The target is an anti-sigma factor antagonist from Rhodospirillales.

Target sequence: MDITESSVSGVKVAALKGRLDTATAPAAEGAILGMLEGGSKVVADLAEVHYVSSAGLRVLLKAAKQAKAGGGSFAVASPQAPVREVLEISGFDKILSIHATRDAAVAGLA

Starting minibinder sequence: HITTEELADGYDGLGKDFYQAVENGTEAGAEKLRRRLRRFDRMVAAVEAGGRYSREIREILRKHRKLRPWIERLLARFN

Predicted structure:
């Protein structure tokens, strides 16, 4: 799992690459929650994430919860079709701000 | 003997229990989800044994087929 941090229009972007599963979820969680410190605006860009487990879904929920608690904001960008489908059919999209593209997610938080 | 509304309510409950199990990450939540899945499977078996079913029932079963692997993988972590 590679995690690349950047900043666009005052919004931090965590670009994840590879698998977000039980083995990689702790590292992804640490990076994203660290970026959320100080009330920051963060996008998790999933465009290059090819697999997400339930442990990965929990990371996204924790990020959204911490953002709300800390006065920041969190959004998910570019989930691939299988991930997007489970987020929709399980109702996670009611809690997560989910966007088709990075640009849309950044605009939504900026 | 299972109505469309009963199957829809069962699916909705299954989805809620899955969400809570993901959010909480506890063995108790996983066991609650496991019991809910068993009950929902019985409802599905009853619907399928009854033969032809409506477009709404087909859509619920389609969603369940996509959600079920996620539930099973979560439950496997707590065996």
């Amino acid at each position: 799992m590679d995690i690349t941090e950047s900043s666009v229009s005052g919004v931090k972007v965590a670009a994840l690459k590879g698998r977000l599963d039980t083995a990689t979820a702790p590292a992804a969680e640490g990076a994203i929650l660290g970026m959320l410190e100080g009330g920051s605006k963060v996008v998790a860009d999933l465009a290059e994430v090819h697999y997400v487990s339930s442990a990965g879904l929990r990371v996204l929920l924790k990020a959204a919860k911490q953002a709300k608690a800390g006065g920041g904001s969190f959004a998910v960008a570019s989930p691939q079709a299988p991930v997007r489908e489970v987020l929709e059919i399980s109702g996670f999209d009611k809690i997560l701000s989910i966007h088709a593209t990075r640009d849309a997610a950044v605009a939504g938080l900026a | 003997h299972i109505t469309t509304e009963e199957l829809a309510d069962g699916y909705d409950g299954l989805g809620k229990d899955f969400y809570q199990a993901v959010e909480n990450g506890t063995e108790a939540g996983a066991e609650k989800l496991r019991r809910r899945l068993r009950r929902f499977d019985r409802m599905v078996a009853a619907v399928e044994a009854g033969g032809r079913y409506s477009r709404e029932i087909r859509e619920i079963l389609r969603k369940h087929r996509k959600l079920r692997p996620w539930i099973e993988r979560l439950l496997a972590r707590f065996n």

All structures and binding outcomes described here are computed predictions, and none has been tested by experiment.

## Round 1: Y19F

In the starting design, which is the first baseline, Y19 on binder helix 1 rests against target L61, F92 and I95. Our model suggests that Y19F has little effect on recognition of the target, and the baseline stands. Phenylalanine keeps the same hydrophobic partners, so the hydroxyl appears dispensable. Elsewhere, binder R73 loses its hydrogen bond to target Y51.

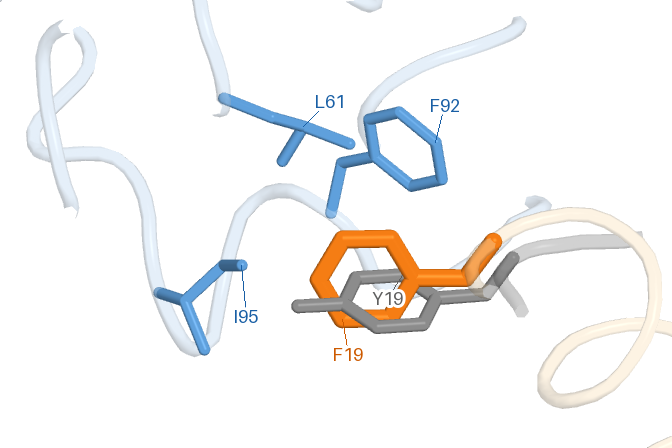
Y19F beside target L61, F92 and I95, with the old side chain in gray, the new one in orange and target residues in blue. Each close-up shows one of several predicted models, with close polar atoms joined by dashes; the text counts only contacts that most of the models share.

## Round 2: V22A

V22A shortens a helix 1 side chain that contacts target L57, R58 and F92. What it produces is weaker predicted binding, and it is not kept. The variant cannot be placed reliably on the target, but alanine is plausibly too small to fill the space that valine occupies.

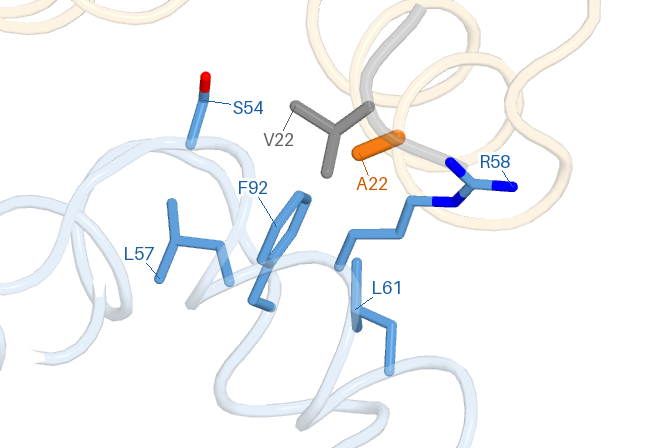
V22A with target S54, L57, R58, L61 and F92.

## Round 3: K66R

Binder K66, on helix 3, lies against target E85 and forms a salt bridge with it. With K66R included, the binder is expected to track the baseline closely, so lysine stays. Arginine preserves both interactions, suggesting that either positive side chain suits this acidic neighbor. The bond from binder R73 to target Y51 is again lost.

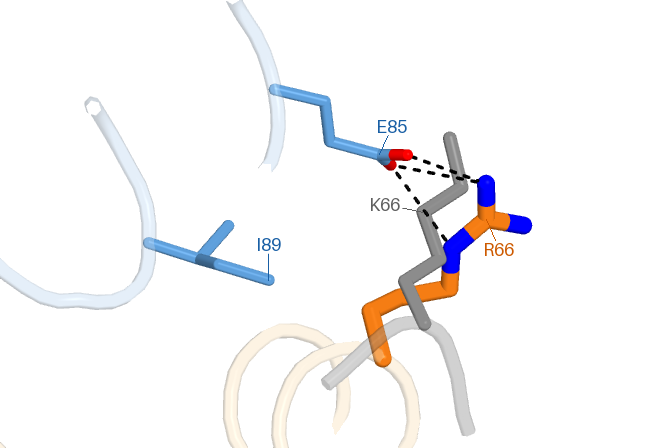
K66R with target E85 and I89.

## Round 4: G25E

Binder G25, in the loop after helix 1, only grazes target R58. Carrying G25E, the binder is predicted to attach far more firmly, and this variant becomes the baseline. Glutamate lies along R58 and forms a salt bridge with it, although binder R73 loses its bond to target Y51. The gain could come from the added packing, the charge pairing or the replacement of a flexible glycine.

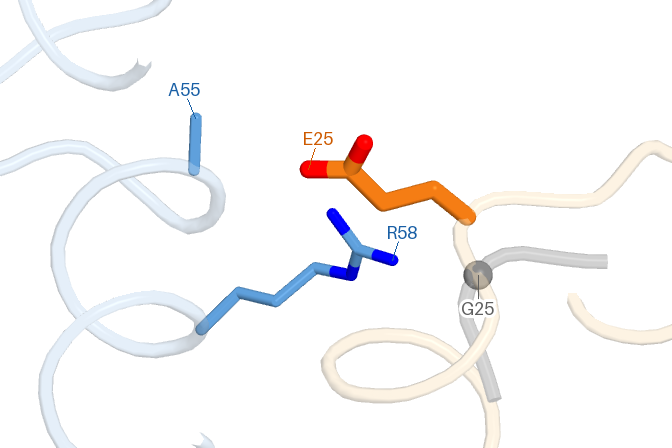
G25E with target A55 and R58.

## Round 5: W70V

Binder W70, on helix 3, spans target V52, S53, L57 and V86. The W70V variant is predicted to lose a great deal of affinity and is set aside. Valine reaches only V86, probably leaving much of this largely nonpolar patch uncovered. Binder F18 also loses target F92, and binder Y11 loses its hydrogen bond to target I89. New contacts elsewhere, including binder E23 with target L61, do not compensate.

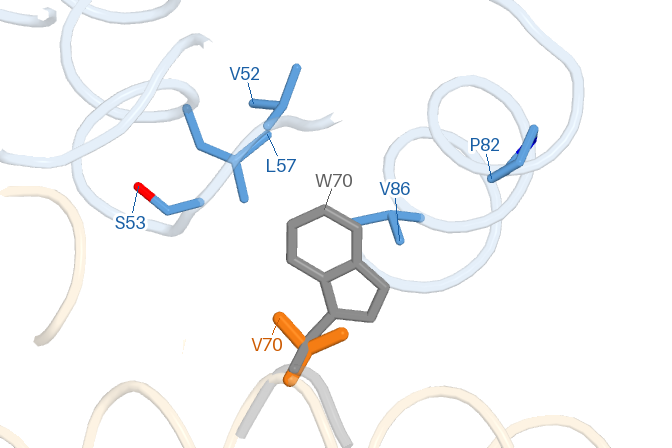
W70V with target V52, S53, L57, P82 and V86.

## Round 6: G15A

Binder G15 lies within helix 1 and has no consistent contact with the target. Our model suggests that G15A greatly enhances recognition, and it joins G25E in the baseline. The new methyl group meets target S90. Alanine also favors a helical backbone much more than glycine does, so it may steady the helix that presents binder F18, Y19 and V22.

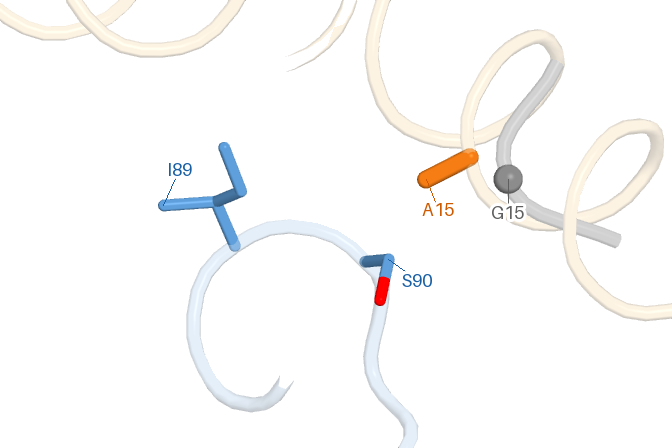
G15A with target I89 and S90.

## Round 7: Y19F

Y19F is now made in the G15A/G25E background, where the tyrosine still contacts target L61, F92 and I95. The substitution produces essentially unaltered binding in the model and is not adopted. Phenylalanine again retains those partners, supporting the view that the ring matters more than its hydroxyl.

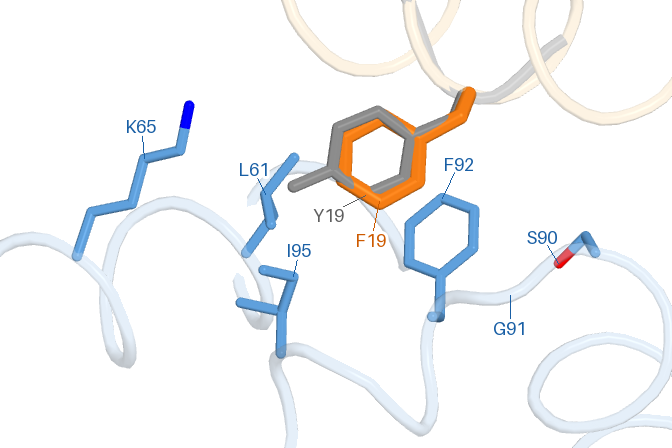
Y19F with target L61, K65, S90, G91, F92 and I95.

## Round 8: W70R

W70R replaces the helix 3 tryptophan, which in this baseline covers target V52, S53, L57, V83 and V86. As long as it is included, the binder is expected to fall far short of the baseline, so tryptophan stays. No dependable bound arrangement emerges from which to read contacts. Arginine is long, but its charged tip is probably a poor match for a patch rich in valine and leucine.

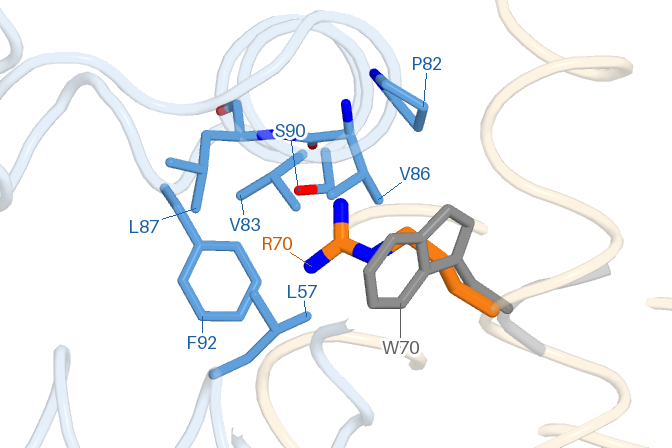
W70R laid onto the earlier design's pose, with target L57, P82, V83, V86, L87, S90 and F92.

## Round 9: F18Y

Binder F18, on helix 1, sits against target L57, S90 and F92. Carrying F18Y, the binder is predicted to attach much less firmly, and the baseline is unchanged. Tyrosine keeps S90 and F92 but loses L57, while binder W70 parts from target S53. A likely explanation is that this snug, mostly hydrophobic site cannot take a polar hydroxyl without disturbing nearby packing.

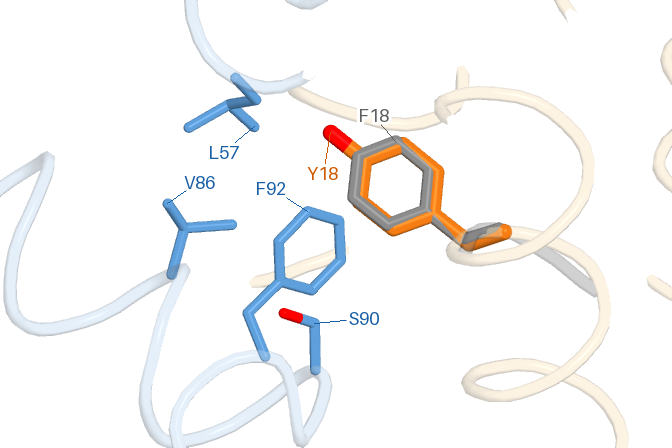
F18Y with target L57, V86, S90 and F92.

## Round 10: Y11M

Binder Y11, on helix 1, forms a hydrogen bond to the backbone of target I89. The Y11M variant is predicted to gain affinity, making Y11M/G15A/G25E the baseline. Methionine gives up the hydrogen bond and only brushes I89. Binder K66 now also leans on I89, while binder A15 loses its contact with target S90. These changes do not clearly explain the gain, though a small resettling of the helices may contribute.

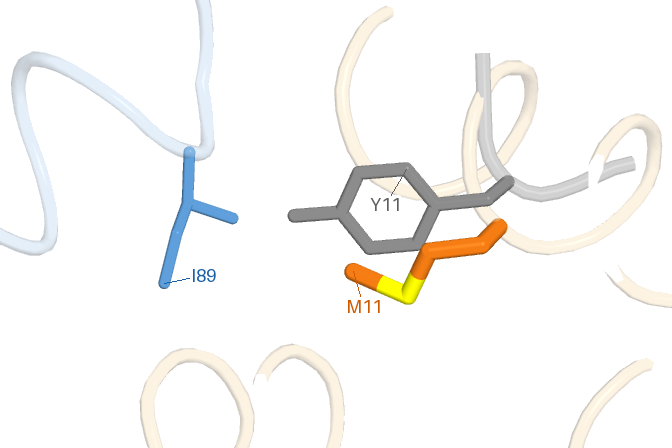
Y11M with target I89.

## Round 11: V22F

V22F places an aromatic ring on helix 1 where valine contacts target L57, R58 and F92. Our model suggests that it severely hinders recognition, and it is not kept. Phenylalanine retains those partners, adds target S54 and L61, and makes a backbone hydrogen bond to R58. However, binder F18 loses target L57, binder Y19 loses target L61, and binder E23 loses its backbone bond to R58. Despite some further new contacts elsewhere, the ring seems to crowd its neighbors out of position.

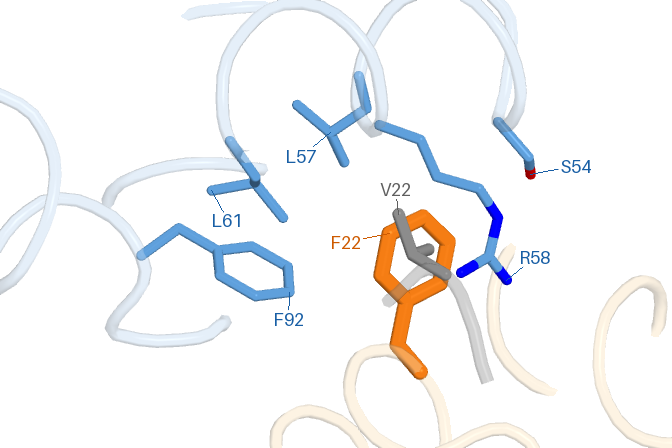
V22F with target S54, L57, R58, L61 and F92.

## Round 12: Y19W

Y19W enlarges the helix 1 ring that rests on target L61, F92 and I95. What it produces is much weaker predicted binding, so tyrosine remains. Tryptophan keeps F92 but trades L61 and I95 for target L57, L87 and S90, forming a hydrogen bond to the last. Binder F18, V22 and R73 lose target S90, F92 and Y51, respectively. The larger ring appears to intrude on surface that its helix 1 neighbors already use.

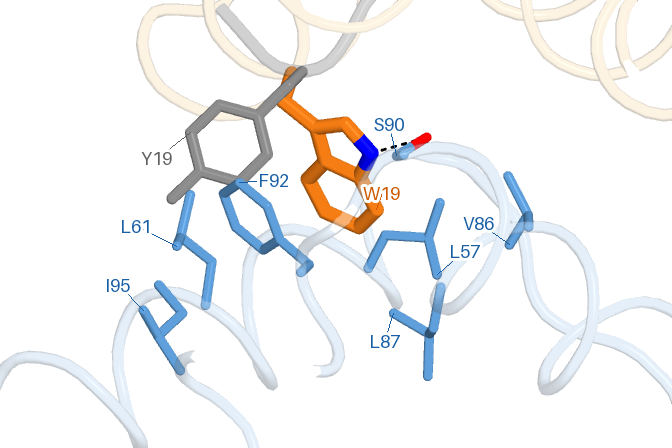
Y19W with target L57, L61, V86, L87, S90, F92 and I95.

## Round 13: L74F

Binder L74, on helix 3, touches target S54. With L74F included, predicted binding stays close to that of the baseline, which is retained. Phenylalanine contacts the same serine, and binder V22 gains a backbone hydrogen bond to target R58. The position seems to have room for a ring but little further surface for it to cover.

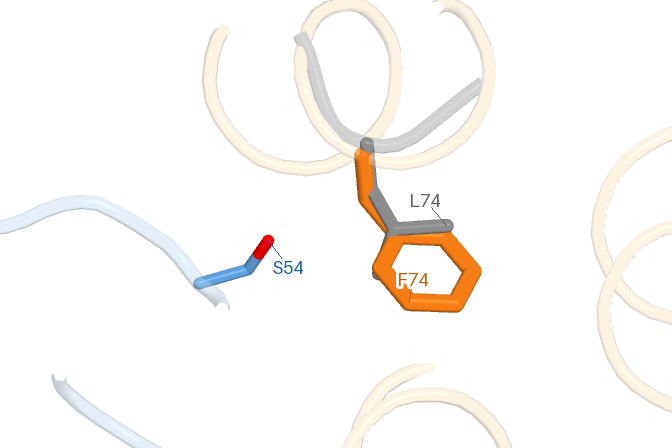
L74F with target S54.

## Round 14: W70M

W70M puts a flexible nonpolar chain in place of the helix 3 tryptophan that covers target V52, S53, L57, V83 and V86. Carrying it, the binder is expected to attach far less firmly, and the substitution is dropped. Methionine holds S53, L57 and V86 but misses V52 and V83. Binder F18 gains target S54 and binder R62 pairs with target E85, without making up the difference. Hydrophobicity alone appears insufficient, and the breadth of the indole ring probably matters.

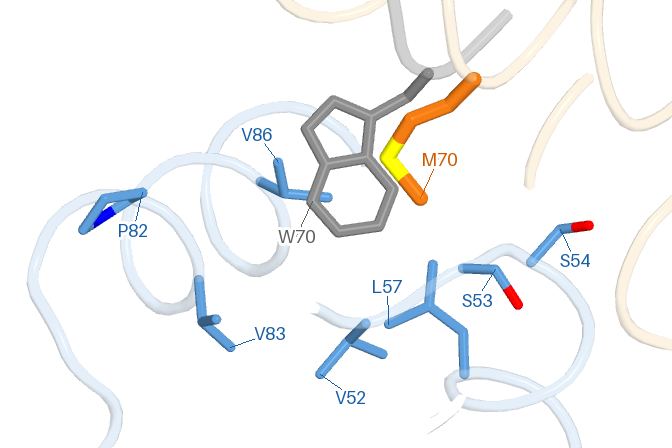
W70M with target V52, S53, S54, L57, P82, V83 and V86.

## Round 15: K66Y

Binder K66, on helix 3, now contacts target I89 as well as its salt bridge partner, target E85. The K66Y variant is predicted to lose affinity and is not carried forward. Tyrosine still touches both residues and also reaches target P82, forming a hydrogen bond to its backbone. The missing charge pair at position 66 is the likely cost, even though binder R62 forms its own salt bridge to E85. Binder W70 also loses target V83, which may contribute.

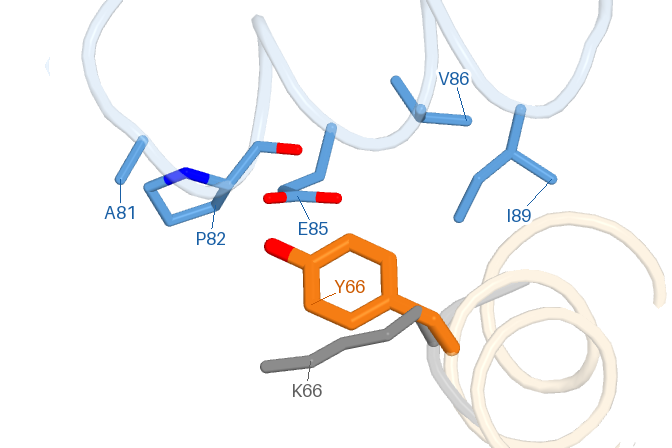
K66Y with target A81, P82, E85, V86 and I89.

## Round 16: E25Y

Binder E25, in the loop, lies along target R58 and pairs with its charge. Our model suggests that E25Y leaves recognition about the same, so glutamate is kept. Tyrosine contacts target S54, A55 and R58 without a salt bridge, and binder R77 loses its hydrogen bond to S54. Broader packing may offset the lost charge, or the main benefit here may be simply having a side chain against R58.

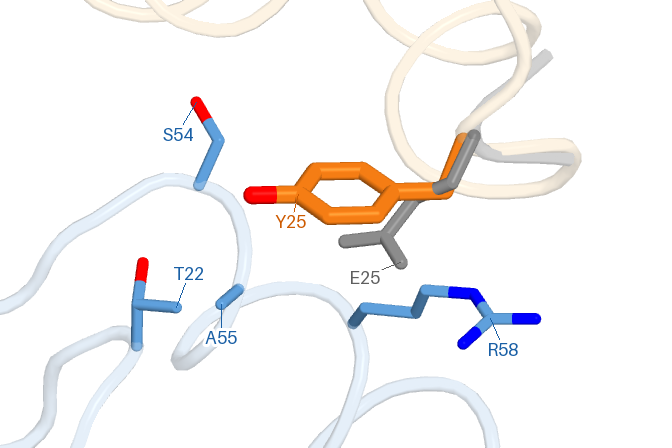
E25Y with target T22, S54, A55 and R58.

## Final design and target preferences

The best design is Y11M/G15A/G25E, which has a confidently modelled interface and is predicted to bind far better than the starting design.

Final sequence: HITTEELADGMDGLAKDFYQAVENETEAGAEKLRRRLRRFDRMVAAVEAGGRYSREIREILRKHRKLRPWIERLLARFN

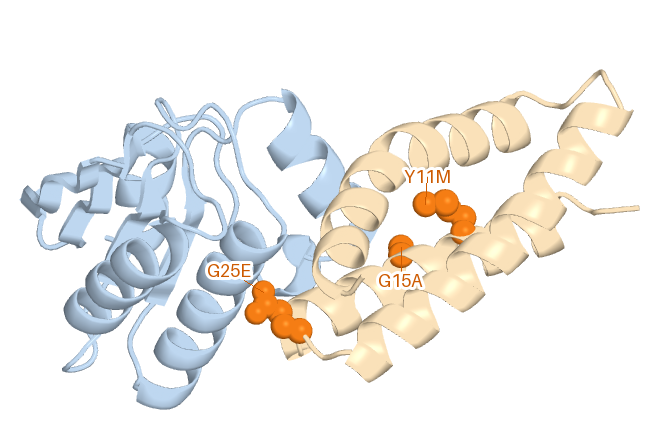
The final complex, with the target in pale blue, the binder in pale orange and the Y11M/G15A/G25E side chains as orange spheres.

The predictions favor a closely fitted hydrophobic center, with binder F18, Y19 and V22 covering the surface around target L57, L61 and F92, and binder W70 spanning target V52, L57, V83 and V86. Among the residues tried, they prefer phenylalanine at 18, tyrosine or phenylalanine at 19, valine at 22 and tryptophan at 70.

Around that center, they favor lysine or arginine at binder position 66 facing target E85, and glutamate or tyrosine at 25 against target R58. Helix 1 does better with alanine at 15 and methionine at 11, possibly for reasons beyond direct contact, while position 74 accepts leucine or phenylalanine. The final model also links binder E23 to target R58 and K65, binder K63 and L67 to target I89, and binder R73 and R77 to target Y51 and S54, respectively, although no round varies these positions.

The predictions argue against glycine at binder positions 15 and 25, a hydroxyl on the ring at 18, tryptophan at 19, a much smaller or larger residue at 22, tyrosine in place of the charge at 66, and a smaller or charged residue at 70. They also caution against bulk that wins new contacts at its neighbors' expense.